Engineer: The target is a putative bacterial pterin-4-alpha-carbinolamine dehydratase.

Target sequence: MTYDKLDESGIAQELETVDGWAIEGGALTKQFGFERYKDGLVFAGAVGFAADELNHHPDLFVGYGKVRVSMVTHDAGGGLTAFDFELARRIDRLGK

Starting minibinder: MSEEEFFEEILEFLEEIGEDLIKVAKEKGLKFSSEYLKQFLQQVGINQMQENGFSEESIEERKEFLKDFIDELVEYLAKNSGYKDLKN

The predicted pose of the binder on its target:
């Protein structure tokens, strides 16, 4: 896995490995829904654990019953890399 | 409910969140830093005080106690969760 910025073809391939993520303003983004506020908080904390493990950190927006996750690779000039998609795959496994 | 009673409920809420997070970490095989967990719980506690109408002065007066409580909670969870992959 590398920090090289993905081109359009690489992004298209990586998007097939994740579920329900979209590119919004250049950032790989997904919103997760929860019935209880507590469940969203626990999910957000778990996302932070996964981010620490990968040493790759998203922006998190925690609302009532919703958590929005958004990420880019700043070291790749604000583009997307394999690390963005690996984190997204790990986050998908948390939010089932 | 008094402000002190609300604060006690916030502390109990933080215990629940911390316990649930460790449970999720064990179930999903996650590794994380104790420093991150402490910072996350601190932010949750402050936000809960704000949402329950604590003044900024009251929150500031309680921050050190909250930090000490969270430090002890996280150390307890690290020792007693059966999950040894927490980092200092």

Analyst: Every structure and outcome here is computed, so the verdicts reflect predicted interface quality rather than measured affinity.

Engineer: What does F13K/K28M/F32L do to the starting binder?

Analyst: Predicted affinity falls sharply, and the mutant cannot be placed reliably on the target. In the starting design, our reference, binder Phe13 rests against target Lys38 and Leu41, and Phe32 against target Phe49. Binder Lys28 touches target Leu94 and hydrogen-bonds to the backbone of Arg93. Methionine cannot make that bond, but any of the three substitutions could be responsible.

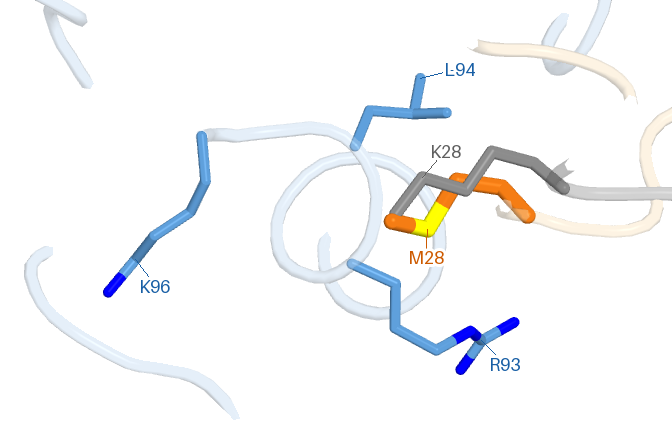
K28M near target Arg93, Leu94 and Lys96, with the old side chain gray, the new one orange and target residues blue. Each close-up shows one of several predicted models, with close polar atoms joined by dashes; the text follows the consensus of the predictions, so the two can differ.

Engineer: What about I17N, in the binder's first helix?

Analyst: It is predicted to bind far more weakly, with no dependable binding geometry. Ile17 lies against target Lys38 and Leu41. Asparagine probably puts a polar amide where leucine and the hydrocarbon stem of lysine favor a nonpolar neighbor.

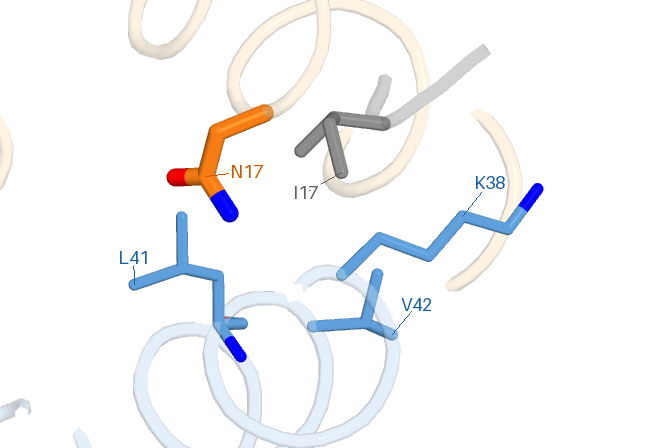
I17N beside target Lys38, Leu41 and Val42.

Engineer: And E51M, in the second helix?

Analyst: Predicted affinity is essentially unchanged, so the reference stays. Glutamate and methionine both just graze target Tyr37, which suggests this position is too peripheral for the lost charge to matter.

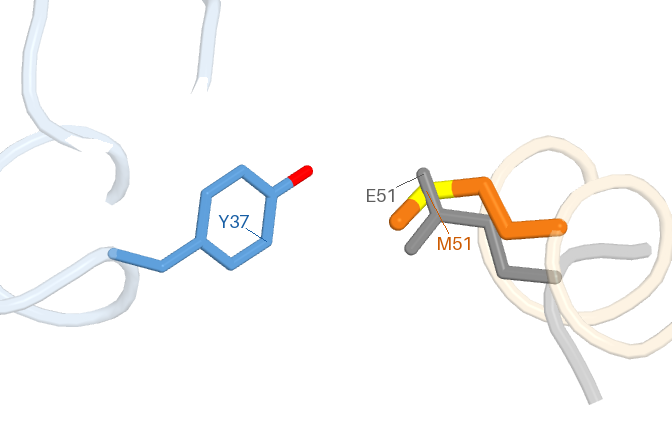
E51M near target Tyr37.

Engineer: How does L21Y/L30M/F40M fare?

Analyst: It comes out far behind in the prediction, and its placement is uncertain. All three original residues cover one target helix: Leu21 meets Val42, Gly45, Ala46 and Phe49, Leu30 meets Ala46, Phe49 and Ala50, and Phe40 lies over Ala44 and Gly45. Glycine and alanine let a binder approach closely, so reshaping this fit may be costly, though no single substitution can be blamed.

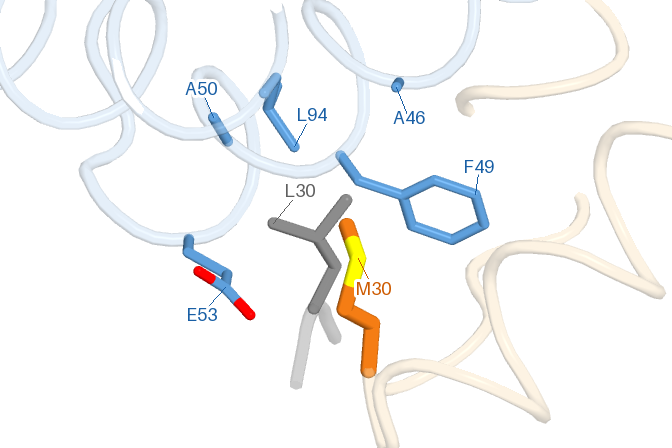
L30M among target Ala46, Phe49, Ala50, Glu53 and Leu94.

Engineer: Suppose position 21 changes alone, with L21E?

Analyst: Predicted affinity is lower. Glutamate still reaches target Val42 and Gly45 but loses Ala46 and Phe49. The likely costs are reduced packing and a charge pressed against a nonpolar surface.

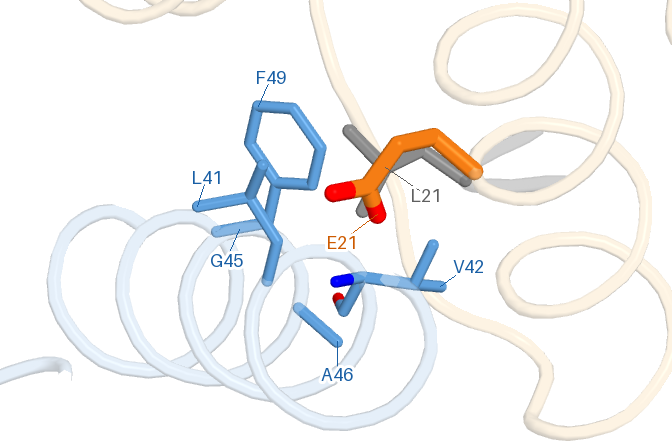
L21E facing target Leu41, Val42, Gly45, Ala46 and Phe49.

Engineer: What happens with K28R/L30W/Q48L?

Analyst: The mutant is far inferior by the score. Binder Arg28 only brushes target Arg93 and Leu94, without lysine's hydrogen bond, so keeping the charge does not preserve the interaction. Trp30, in the binder's loop, retains target Ala46, Phe49 and Leu94 but loses Ala50. Binder Leu48 sits against target Tyr37, which glutamine hardly reached, yet any benefit is outweighed.

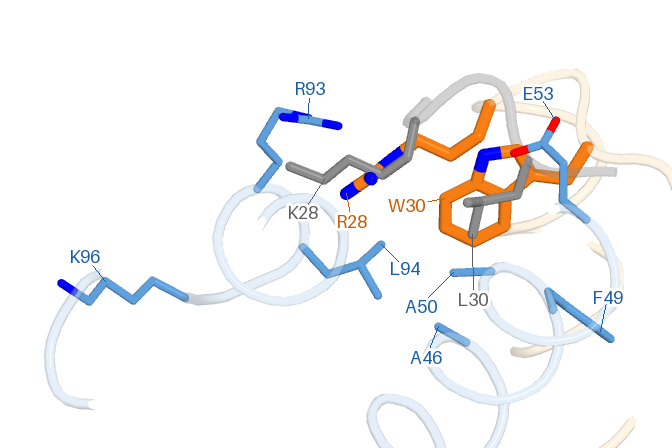
L30W and K28R near target Ala46, Phe49, Ala50, Glu53, Arg93 and Leu94.

Engineer: What does the prediction make of F13L?

Analyst: It comes out about level, and we keep the reference. Leucine holds target Lys38 but no longer reaches Leu41. Binder Ile17 also loses Lys38, while binder Gln48 gains a hydrogen bond to target Tyr37. An aromatic ring seems dispensable here when a sizable hydrophobic side chain replaces it.

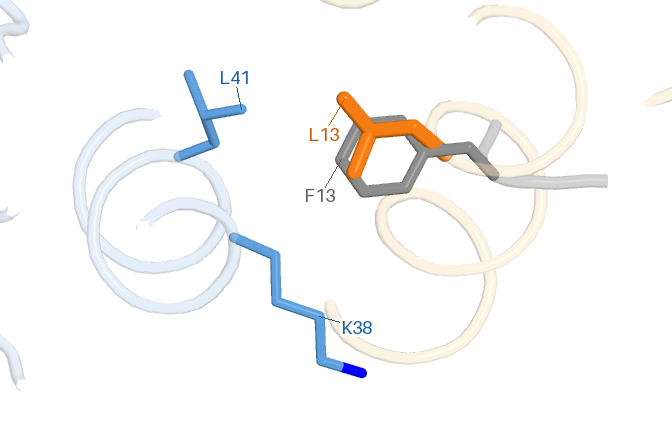
F13L beside target Lys38 and Leu41.

Engineer: And L11I, in the same helix?

Analyst: Predicted affinity holds steady. Neither side chain makes lasting contact with the target, so this conservative swap presumably leaves the interface alone. It is not carried forward.

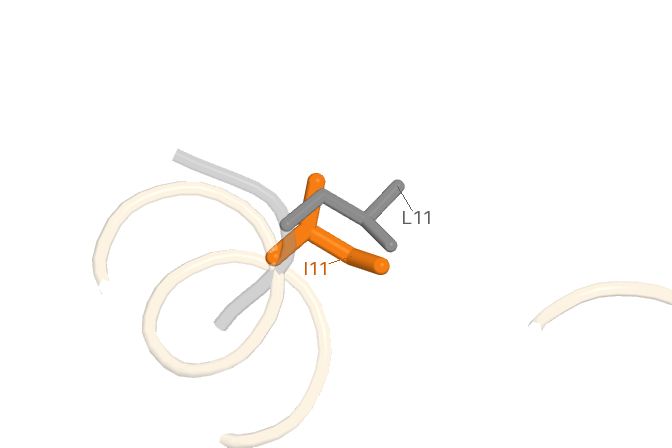
L11I, with no target residue close enough to draw.

Engineer: Where does D20N/L30D/F32V land?

Analyst: It is predicted to bind much more weakly. Binder Asn20 stays against target Val42 but gives up aspartate's salt bridge to Lys38. Asp30 abandons leucine's nonpolar contacts and brings a negative charge near target Glu53, while Val32 still touches target Phe49. Elsewhere, binder Glu16 settles against target Lys38, and binder Tyr36 hydrogen-bonds to the backbone of target Gly45. Both charge changes look unfavorable, but their effects cannot be separated.

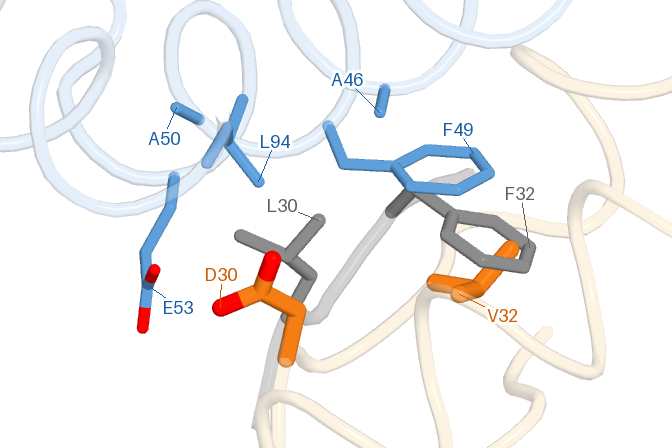
L30D and F32V near target Ala46, Phe49, Ala50, Glu53 and Leu94.

Engineer: What about D68E, in the third helix?

Analyst: The score shows no real difference, so the reference stands. The charge is conserved, and neither residue engages the target consistently.

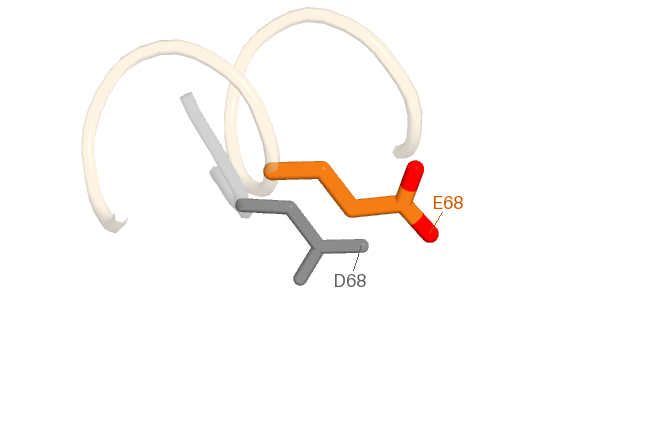
D68E, with no target residue within drawing range.

Engineer: How does F13Q compare?

Analyst: Predicted affinity falls. Glutamine keeps no stable hold on target Lys38 or Leu41. Since leucine is tolerated and retains Lys38, I infer that position 13 needs enough nonpolar bulk to reach this patch.

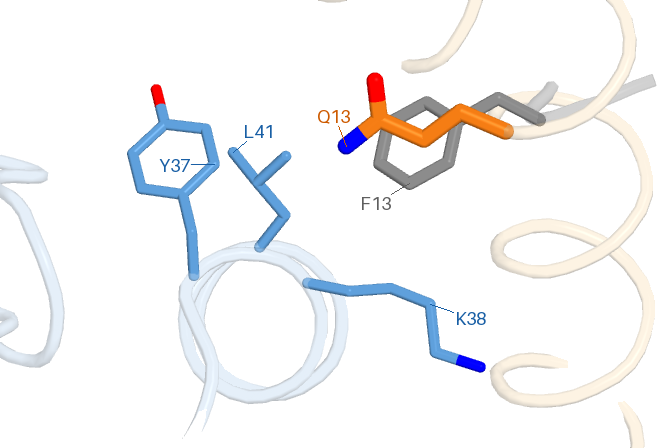
F13Q near target Tyr37, Lys38 and Leu41.

Engineer: What comes of A25H/Y36V/Q48I?

Analyst: Predicted affinity is much lower. Binder Ala25 sits against target Phe49, whereas histidine scarcely touches it despite being larger. Binder Tyr36, in the second helix, spans target Gly48, Phe49 and Asp52, and the shorter valine loses Gly48. Ile48 lacks even glutamine's glancing contact with target Tyr37. Coverage thins at each site, but no one substitution is isolated.

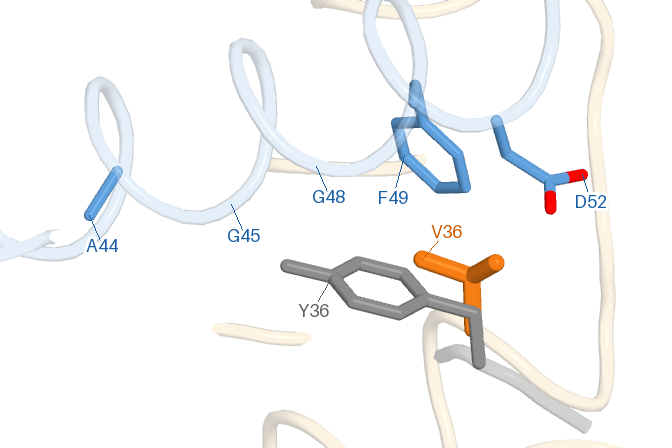
Y36V facing target Ala44, Gly45, Gly48, Phe49 and Asp52.

Engineer: And F13V/K28L/L30Y?

Analyst: This mutant is inferior by the score. Binder Val13 has no lasting target contact, consistent with being too short. Leu28 cannot hydrogen-bond to target Arg93 and hardly reaches Leu94. Tyr30 keeps target Phe49 and Ala50 and adds Glu53, but leaves Ala46 and Leu94. Binder Ile17 also loses target Lys38, and a new bond from binder Tyr36 to the target Gly45 backbone evidently fails to compensate.

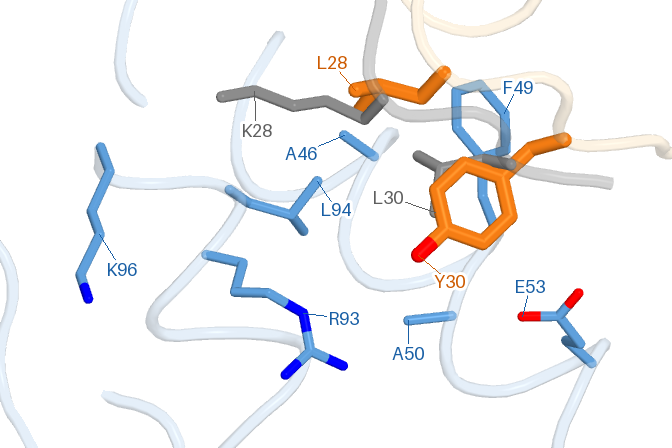
L30Y and K28L near target Ala46, Phe49, Ala50, Glu53, Arg93 and Leu94.

Engineer: What does I17M do?

Analyst: Predicted affinity drops steeply. Methionine keeps target Leu41 but trades Lys38 for Val42. Binder Leu21 loses target Ala46, although binder Gln48 gains a hydrogen bond to target Tyr37. Hydrophobicity alone is apparently insufficient at position 17. Taken with asparagine, this suggests a preference for a compact, branched, nonpolar side chain.

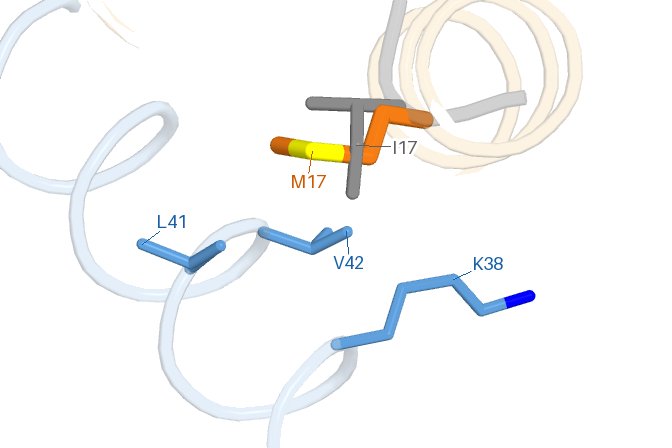
I17M beside target Lys38, Leu41 and Val42.

Engineer: How about E16W/K28Y/V44M?

Analyst: It comes out well behind in the prediction, and the binder sits differently. Trp16 loses glutamate's salt bridge to target Lys38 and finds no regular partner. Tyr28 lands on target Lys38 and Val42, instead of Arg93 and Leu94, while position 44 moves from target Leu41 to Phe61. The backbone of binder Ser33 bonds to target Asp52, but binder Asp20 and Leu21 lose contact with target Val42 and Ala46, respectively. With the whole arrangement moving, individual effects are obscured.

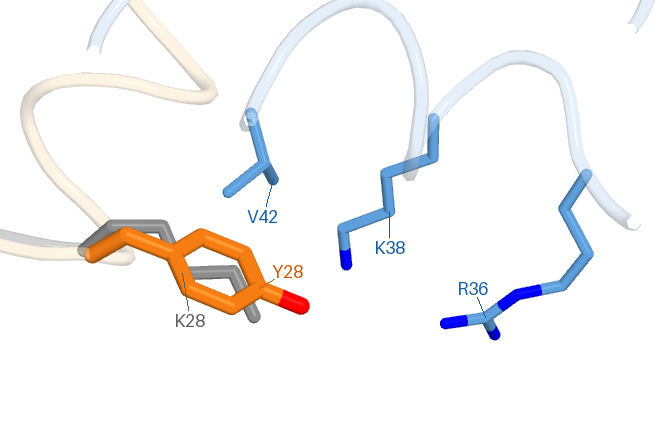
K28Y near target Arg36, Lys38 and Val42, with the old binder laid onto the new pose.

Engineer: What is the result for A25V?

Analyst: It is predicted to bind more tightly and becomes the reference. Valine, in the first helix, touches target Phe49 just as alanine does, and its extra methyl groups may fit the ring more snugly. Binder Tyr36 also gains the hydrogen bond to the target Gly45 backbone. That bond appears in poorer mutants too, so the contacts do not fully explain the gain.

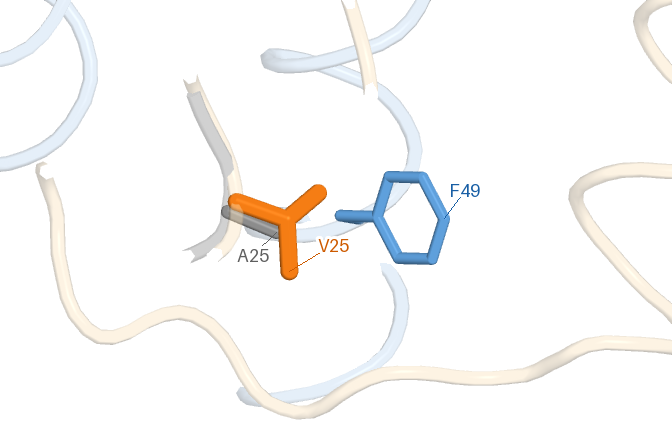
A25V against target Phe49.

Engineer: With Val25 in place, what does L30F do?

Analyst: Predicted affinity falls, so Leu30 stays. Phenylalanine retains target Phe49, Ala50 and Leu94 but misses Ala46, and neighboring binder Lys31 loses target Glu53. A flat, rigid ring probably fits this site less well. Like tryptophan and tyrosine, it reproduces only part of leucine's packing.

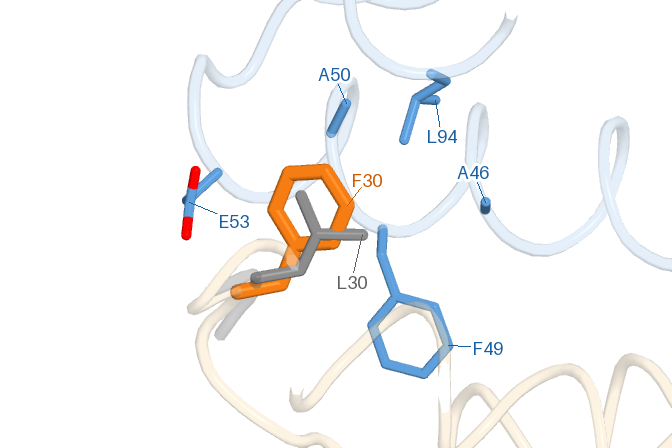
L30F among target Ala46, Phe49, Ala50, Glu53 and Leu94.

Engineer: And E16K/I17V/Y36R, on the same reference?

Analyst: It comes out ahead in the prediction and becomes the new reference. Binder Arg36 keeps target Gly48 and Phe49, and exchanges tyrosine's bond to Gly45 for a salt bridge with Asp52. Arginine's long stem and charged tip plausibly suit this nonpolar surface bordered by an acid. Binder Lys16 only skims target Lys38, so that salt bridge is expendable in this combination. Val17, still branched and nonpolar, keeps target Lys38 but releases Leu41 and Val42. Binder Phe40 picks up target Leu41, while binder Phe32 leaves target Phe49. The new salt bridge is an appealing explanation, but the credit belongs to the three substitutions together.

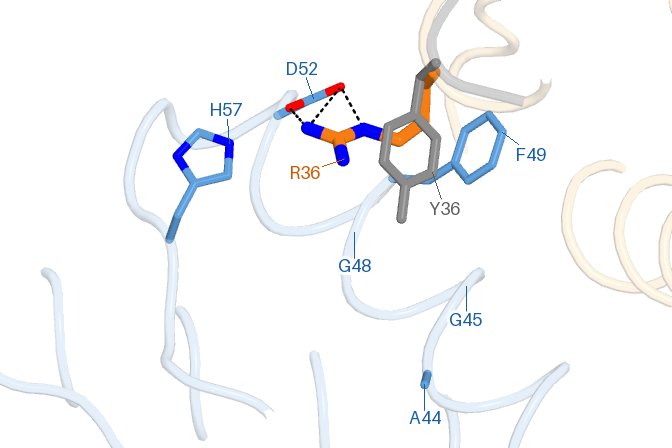
Y36R near target Gly45, Gly48, Phe49, Asp52 and His57.

Engineer: Which design is best overall?

Analyst: The one carrying E16K/I17V/A25V/Y36R. Its predicted affinity is far higher than the starting binder's, and its interface is modelled with confidence.

Final sequence: MSEEEFFEEILEFLEKVGEDLIKVVKEKGLKFSSERLKQFLQQVGINQMQENGFSEESIEERKEFLKDFIDELVEYLAKNSGYKDLKN

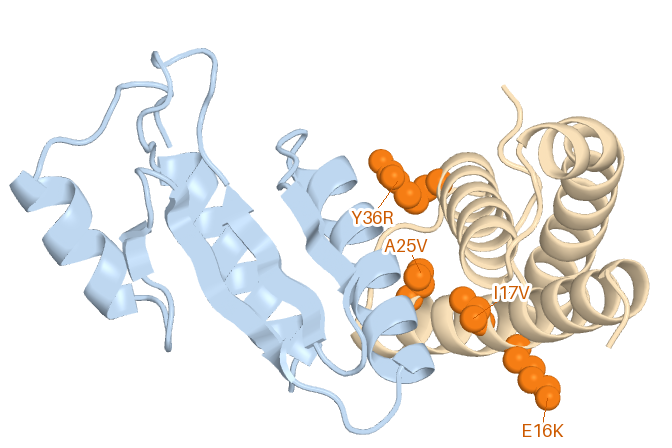
The final complex, with the target pale blue, the binder pale orange and side chains that differ from the start as orange spheres.

Engineer: So what does this target want from a binder?

Analyst: The predictions favor closely fitted nonpolar side chains along the target helix running from Tyr37 to Glu53. Near target Lys38 and Leu41, that means phenylalanine or leucine at binder position 13 and a compact, branched residue at 17. Around target Phe49, they favor leucine at 21 and 30 and valine at 25. Binder Phe40 and Val44 complete the cover of target Leu41, although neither is tested alone.

Polar partners belong around that core. The best design pairs binder Asp20 with target Lys38, binder Arg36 with target Asp52, binder Lys28 with the target Arg93 backbone, and the binder Lys31 backbone with target Glu53. The evidence for these comes from modelled contacts and combined substitutions, so it is less direct.

The predictions argue against polar replacements at 13, 17 and 21, methionine at 17, and aromatic rings at 30, and probably also against an acid at 30 near target Glu53. The swaps at 11, 51 and 68 make little difference. What the predictions favor is matching shape first, then complementary charge at the edges.